The surface this binder covers is mostly helical, with oily leucine and isoleucine side chains and a tryptophan lying among many positively charged arginines. It belongs to a sigma-70 family RNA polymerase sigma factor from Gammaproteobacteria.

Target sequence: MKERKTPSLLDKLGRNRRLRHEICAQRERLYRLAWSWSHDQHLAEDLVQETQARALAKLDSLRDEDRLAVWLTRIMANLFRDQFRRQREETGQEMEPVHEETPEEAAGRSQLVQRTREAIAALNDDHRQIITLVDLAGFSYADTALILDVPVGTVMSRLSRARGRLREQLRQVHEEGRVVVPLRKRNSP

The starting design, a 67-residue minibinder: NHIPMEDQIPVKILKGVLKDMVHRVYPPERWPELEEQIDALLTILEAHAKADQILIYKEKTDRANGL

Folding the sequences together gives this model.
Amino acid sequence: MKERKTPSLLDKLGRNRRLRHEICAQRERLYRLAWSWSHDQHLAEDLVQETQARALAKLDSLRDEDRLAVWLTRIMANLFRDQFRRQREETGQEMEPVHEETPEEAAGRSQLVQRTREAIAALNDDHRQIITLVDLAGFSYADTALILDVPVGTVMSRLSRARGRLREQLRQVHEEGRVVVPLRKRNSP
Amino acid sequence: NHIPMEDQIPVKILKGVLKDMVHRVYPPERWPELEEQIDALLTILEAHAKADQILIYKEKTDRANGL
């Protein structure tokens, strides 16, 4: 009839301090994703800041602390989708990365790396988010589906298509004589 | 010898693309060897982002099948 274990104020304060620390520790991971999605340093910084702010305001809504990375990334994916949709409605123009490189920065980069970077920037938002969540951040298909709020089958098909588009870009570099075939056997002449 | 973050991101994504290509083209018996070669290539790219040219050729059998 009685009893009950209501978390003490000290338990809540300890949990909140721990979660605040963990949210800060995730900053680098969030920034890599945000930069990959936007290809824009300022937008990426703004997305990460807003993601962290919303997470701190919603600490009580996190049910499983072991799922913090998925939870944070879902908040950021929702912010990116809402922000991107709003920008397209207002301008009707392409949402291209606007980072201008110096000649010295461009001269120091591998052609393969540069072509891959450009190919990622040319993906649509759906394909870019899928491939970065899986191939860059290492999320499972199931966690990626949770992050983007889509079925796992959609994750699988979008990932296959995103990789196919990048593979086509690599083939074009190959035909220009600048592609090392990582599948080459040592018995080649 | 860390390359900049902006260059690390495409290298990591390239790993997934190249691994997928291996799975599409070669039988599973070849995957461990070929994925090890991909990892070695990407380690070089991560260490030498300033390398100007890394030549990747399709295997000669693909060109020969053009007959």
């Amino acid at each position: 009839m009685k009893e009950r274990k209501t978390p003490s104020l000290l338990d809540k304060l300890g949990r909140n301090r721990r979660l605040r620390h963990e949210i800060c520790a995730q900053r680098e991971r969030l920034y890599r994703l945000a930069w990959s999605w936007s290809h824009d340093q300022h937008l990426a910084e703004d997305l990460v800041q807003e993601t962290q702010a919303r997470a701190l305001a919603k600490l009580d809504s996190l049910r499983d602390e072991d799922r913090l990375a998925v939870w944070l990334t879902r908040i950021m994916a929702n912010l990116f989708r809402d922000q991107f949709r709003r920008q397209r409605e207002e301008t009707g123009q392409e949402m291209e990365p606007v980072h201008e490189e110096t000649p010295e920065e461009a001269a120091g980069r591998s052609q393969l790396v540069q072509r891959t970077r450009e190919a990622i920037a040319a993906l649509n938002d759906d394909h870019r988010q899928i491939i970065t969540l899986v191939d860059l951040a290492g999320f499972s298909y199931a966690d990626t589906a949770l992050i983007l709020d889509v079925p796992v089958g959609t994750v699988m098909s979008r990932l296959s298509r995103a990789r196919g588009r990048l593979r086509e870009q690599l083939r074009q570099v190959h035909e220009e004589g600048r592609v090392v075939v990582p599948l080459r056997k040592r018995n080649s002449p | 010898n860390h390359i900049p973050m902006e260059d690390q991101i495409p290298v990591k994504i390239l790993k997934g693309v190249l691994k997928d290509m291996v799975h599409r083209v070669y039988p599973p018996e070849r995957w461990p060897e070929l994925e090890e070669q991909i990892d070695a290539l990407l380690t070089i790219l991560e260490a030498h982002a300033k390398a100007d040219q890394i030549l990747i050729y399709k295997e000669k059998t693909d060109r020969a099948n053009g007959l």

Every structure and binding outcome here is computed rather than measured. Each step edits the running best, which at first is the starting design.

Q: Step 1 is E6R/P10V/K50F. Binder E6 rests against target W35, P10 against target V113, T116 and R117, and K50 against target G108. Is the variant predicted to be less sticky?

A: No, about equally sticky, so the edits are dropped. R6 and V10 keep the old contacts, though R6 nears the like charge of target R117, and F50 finds no lasting partner. Small gains and losses could be cancelling.

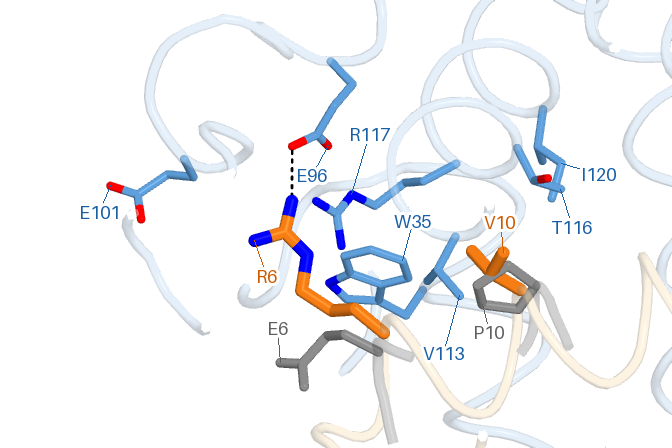
P10V and E6R near target W35, V113 and R117, with old side chains gray, new ones orange and target residues blue. The close-ups each come from a single predicted structure, whose polar contacts are dashed; a bond that most other predictions lack is treated as absent in the text.

Q: In the binder's first helix, M5 lies against target Y31 and R32. Assume M5F is introduced. Is binding predicted to drop?

A: No, it is predicted to stay level, and M5 remains. The pose shifts and the ring also reaches target W35, but that extra aromatic contact brings no evident benefit.

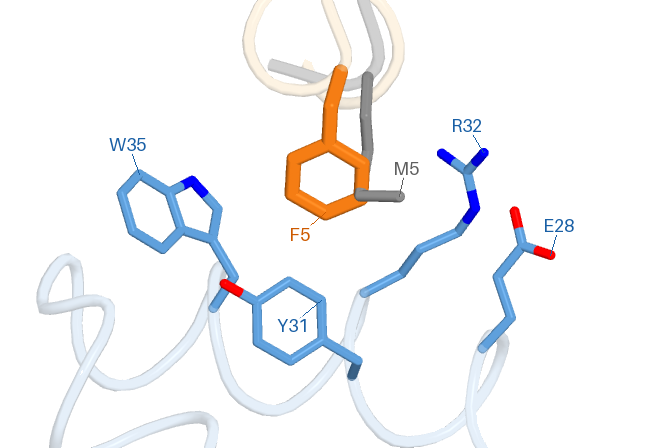
M5F beside target Y31, R32 and W35.

Q: D52, in the binder's third helix, only grazes target Q111. Would D52N tighten or loosen the grip?

A: Loosen it, in the prediction, and the variant cannot be placed reliably. The negative charge may help near this arginine-rich surface, but so faint a contact does not explain the loss. D52 stays.

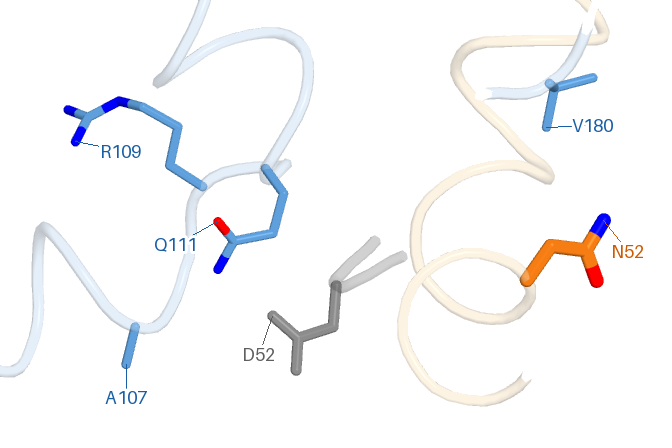
D52N overlaid on the earlier pose, near target R109 and Q111.

Q: Step 4 is P10F/L55Y/K58M. Binder P10 sits on target V113, T116 and R117. In the third helix, L55 leans on target R178 and shares a backbone hydrogen bond with target V180, while K58 brushes target H174. Does predicted stickiness fall?

A: No, it is much the same, and nothing is kept. In a shifted pose, F10 adds target W35 and I120, Y55 lies along target R178 to V180 without the hydrogen bond, and M58 has no steady contact. Touching more residues is apparently not enough.

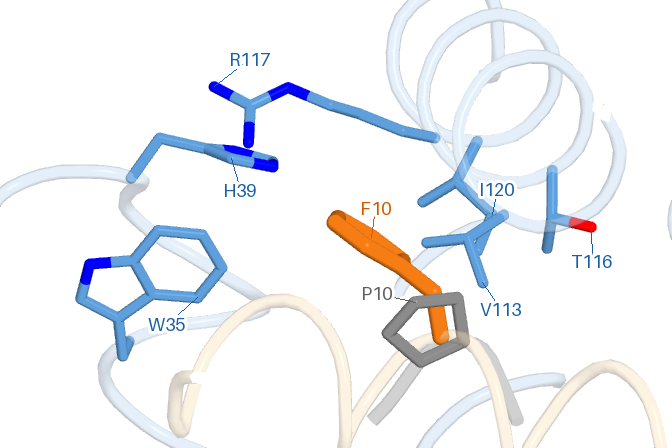
P10F among target W35, V113, T116, R117 and I120.

Q: Suppose R24Y/L55Y/Y57Q is introduced. Binder R24, in the first helix, hydrogen-bonds to target S160 and presses on the like-charged target R167. L55 meets target R178 and V180, and Y57 skims target H174. Is binding expected to drop?

A: Yes, it is expected to drop, with no trustworthy pose, so the edits are discarded. Losing the arginine's hydrogen bond may matter, but no single edit can be blamed.

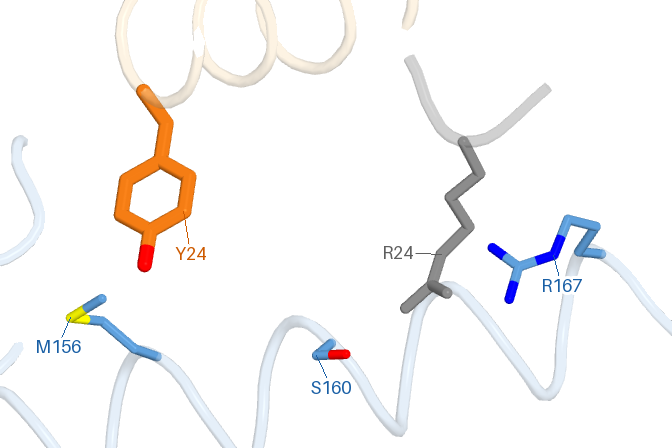
R24Y overlaid on the earlier pose, by target S160 and R167.

Q: Would L55A alone, shortening the binder side chain that rests on target R178, tighten or loosen the grip?

A: The modelled grip loosens and the pose becomes uncertain, so L55 stays. Alanine can still make backbone hydrogen bonds, which suggests that the missing side-chain bulk is what hurts.

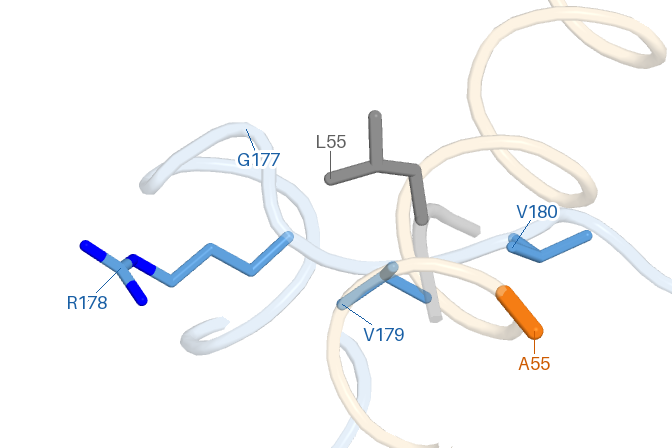
L55A overlaid on the earlier pose, alongside target R178 to V180.

Q: Step 7 is L18A/L41F/L55A. Binder L18, in the first helix, grazes target L170, loop residue L41 grazes target P182, and L55 rests on target R178. Is this binder predicted to be less sticky?

A: Yes, less sticky, with no dependable pose, and it is set aside. L55A alone already does harm, so it could account for this result. The effects of the other two edits are unknown.

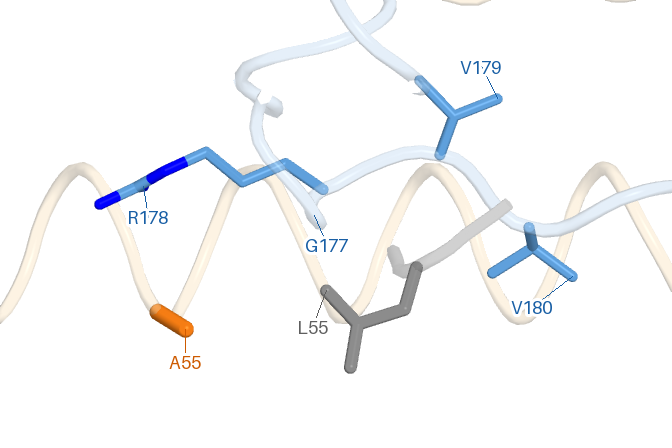
L55A from the triple edit, overlaid on the earlier pose near target R178 and V180.

Q: Binder V11 brushes target V113, and L14 nestles among target L112, T116 and L170. Binder I56 sits against target L112, V179 and V181, with a backbone hydrogen bond to V179. Would V11S/L14M/I56K tighten or loosen the grip?

A: Loosen it, by the computation, leaving the placement unclear and the running best unchanged. A charged lysine among oily side chains is a plausible cause, though it is not tested alone.

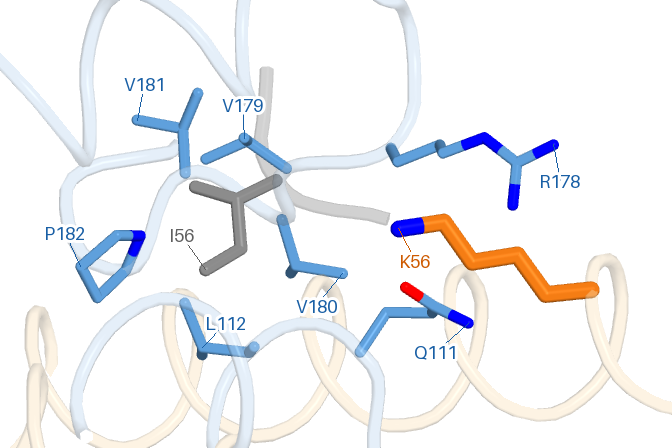
I56K overlaid on the earlier pose, among target L112, V179 and V181.

Q: Assume K50T replaces the binder's third-helix lysine that lies against target G108. Is binding predicted to fall?

A: No, it is predicted to hold level, and K50 stays. T50 hardly reaches G108, but binder A51 gains a backbone hydrogen bond to target S110, and I56 picks up target H174. These may offset the weaker contact.

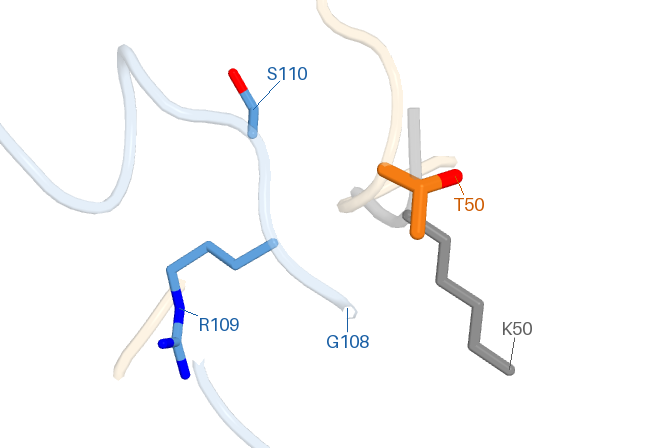
K50T next to target G108, R109 and S110.

Q: Binder D20, in the first helix, rests on target R163 and forms a salt bridge with target R167. With D20W, does the binder become less sticky?

A: Yes, it is predicted to be less sticky, and no convincing pose emerges. A small acid suits these two arginines, whereas tryptophan removes the charge pairing and may crowd them. D20 is retained.

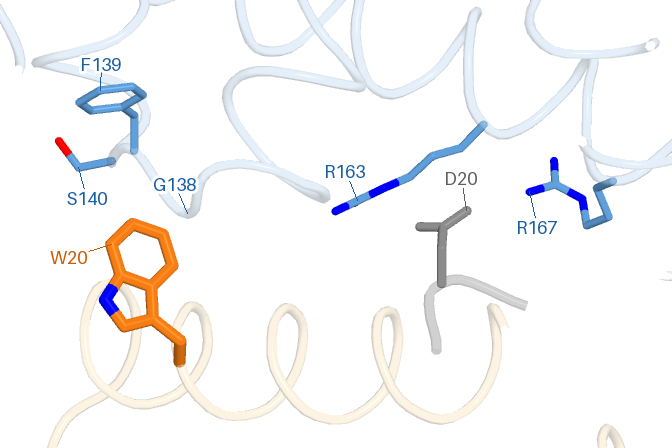
D20W overlaid on the earlier pose, near target R163 and R167.

Q: R30, in the binder's second helix, has no lasting contact with the target. Would R30D tighten or loosen the grip?

A: Likely neither: the prediction is about the same, and R30 stays. D30 finds no partner either, so the position probably lies too far from the interface for a charge reversal to matter.

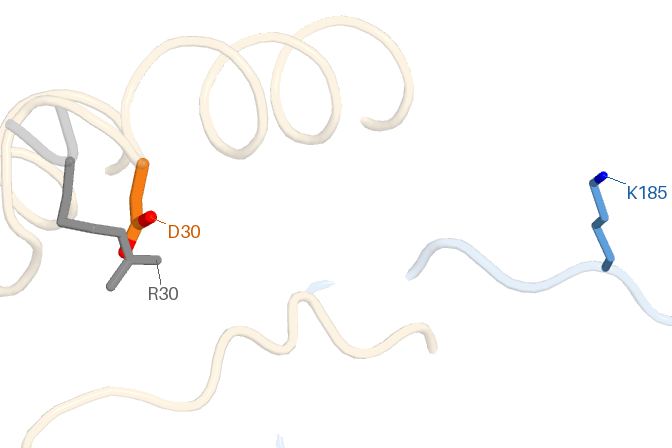
R30D shown with target K185.

Q: Suppose K50Q puts glutamine where the binder's lysine meets target G108. Is binding expected to drop?

A: No, it is expected to stay level, so the edit is not kept. The pose shifts, Q50 touches G108 and hydrogen-bonds to its backbone, and binder I13 gains target T132. With threonine also tolerated, this side chain seems to matter little.

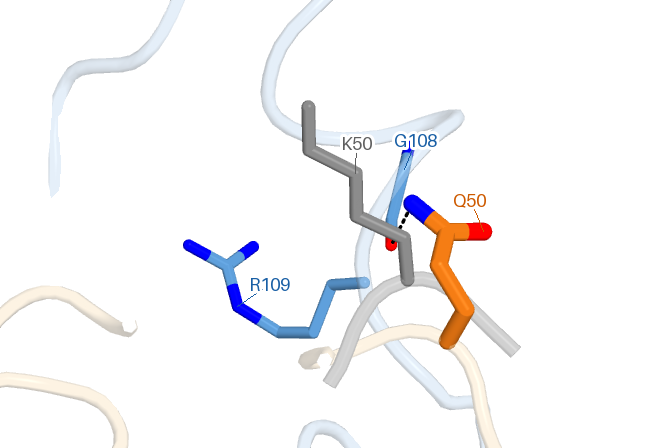
K50Q beside target G108 and R109.

Q: Step 13 is L14N/G16T/L34M. Binder L14 contacts target L112, T116 and L170, G16 skims target D135 and R163, and second-helix L34 skims target L183. Does the modelled binder lose stickiness?

A: Yes, and its pose is unresolved, so the edits are dropped. Polar asparagine may suit the leucine patch poorly, or threonine may not fit where glycine does, but this step cannot separate the causes.

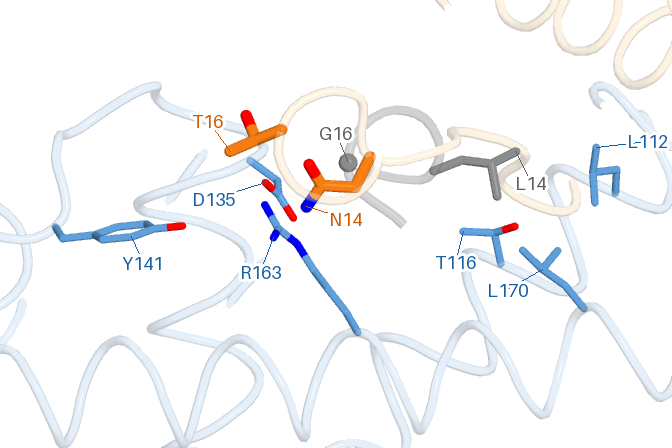
L14N and G16T overlaid on the earlier pose, near target L112, D135, R163 and L170.

Q: L45, in the binder's third helix, makes only glancing contact with target S110 and L112. Would L45E tighten or loosen the grip?

A: Tighten it, by a large predicted margin, and this becomes the running best. E45 itself only grazes target R109, L112 and V113, but the pose shifts. Binder I44 takes over target V113 and T116 from binder P10, which moves onto target I120, and binder D7 no longer rests against target R109. An acid near R109 may favor this arrangement, although the glutamate's own light contacts do not explain so large a gain.

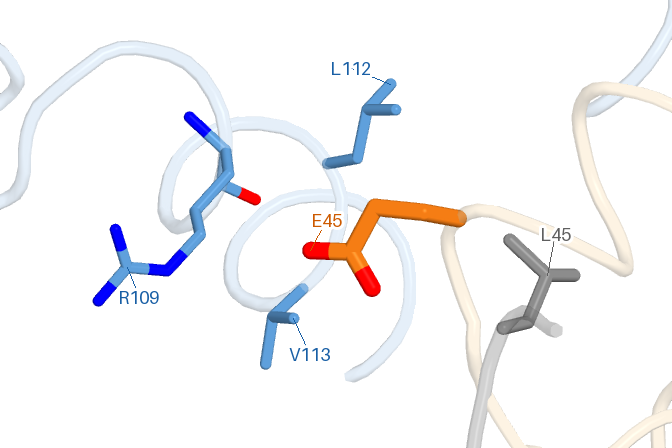
L45E near target R109, L112 and V113, with the old binder overlaid on the new pose.

Q: With L45E in place, binder D52 lies against target H174 and hydrogen-bonds to it. Assume D52N is introduced now. Is binding predicted to drop?

A: No, it is predicted to stay level, and the running best is unchanged. N52 keeps both interactions, so a neutral amide apparently serves the histidine as well as an acid does. The same edit hurts in step 3, where its surroundings differ.

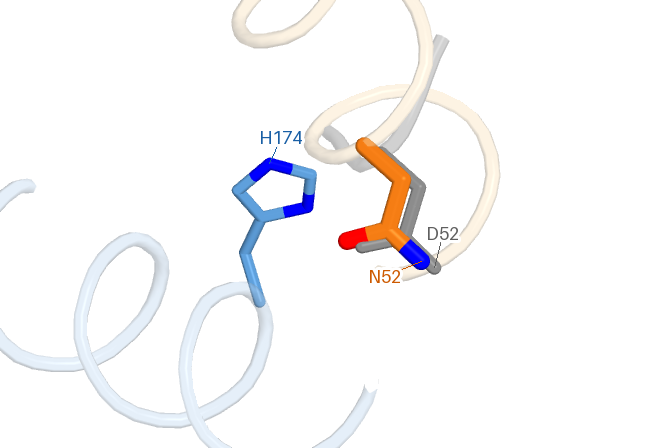
D52N beside target H174.

Q: Step 16 is M5F/P10I/D52N. Binder M5 now touches target Y31, P10 touches target I120, and D52 hydrogen-bonds to target H174. Does the binder become less sticky?

A: No, it is predicted to become stickier, and all three edits are kept. F5 spans target Y31, R32 and W35, I10 meets target R117 and I120, and N52 holds target H174, while binder L14 loses target T116 and L170. Since D52N alone changes little on this background, fuller hydrophobic packing along the first helix is the likely reason, though neither M5F nor P10I can take sole credit.

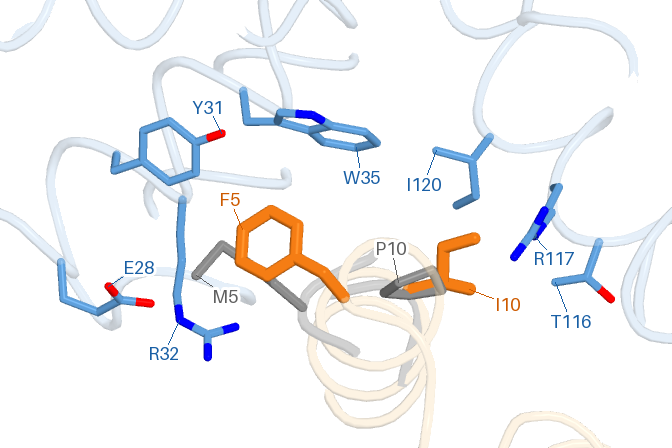
M5F and P10I with target Y31, R32, W35, R117 and I120.

The best design overall carries M5F/P10I/L45E/D52N and is predicted to bind far better than the start, with a confidently modelled interface: NHIPFEDQIIVKILKGVLKDMVHRVYPPERWPELEEQIDALLTIEEAHAKANQILIYKEKTDRANGL

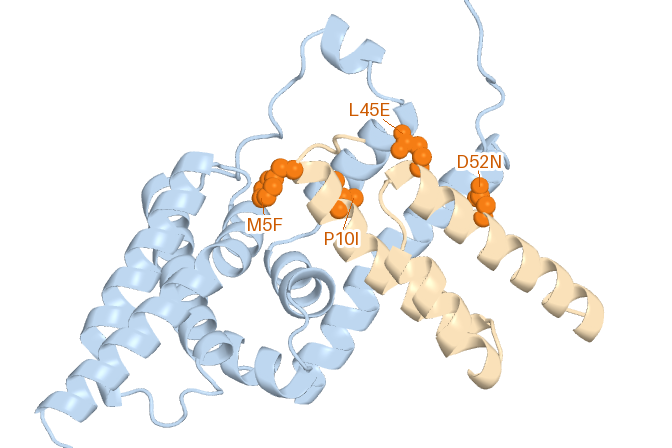
The final complex, with the target pale blue, the binder pale orange and side chains that differ from the start as orange spheres.

The predictions favor a first helix that offers oily side chains and well-placed acids. Binder F5 and I9 cover target R32 and W35, I10 meets target I120, I13 meets target I131, and V17 meets target L166. Binder E6 and D7 pair with target R117, and D20 with target R163 and R167.

On the third helix they favor glutamate at position 45, which in the final model hydrogen-bonds to target S110. Binder I44, H48 and A51 cover the patch around target V113, T116 and L170. Position 52 offers target H174 a hydrogen bond, L55 lies against target R171 and H174, and E59 pairs with target R178. Many of these positions are never edited, so their roles rest on the structure alone.

Judging from the starting pose, the edits to avoid are a bulky aromatic in place of binder D20 and a truncated L55. Polar or charged replacements for binder L14 and I56 are also suspect, though they appear only in combinations. Once the pose moves, as D52N shows, an earlier verdict deserves another test.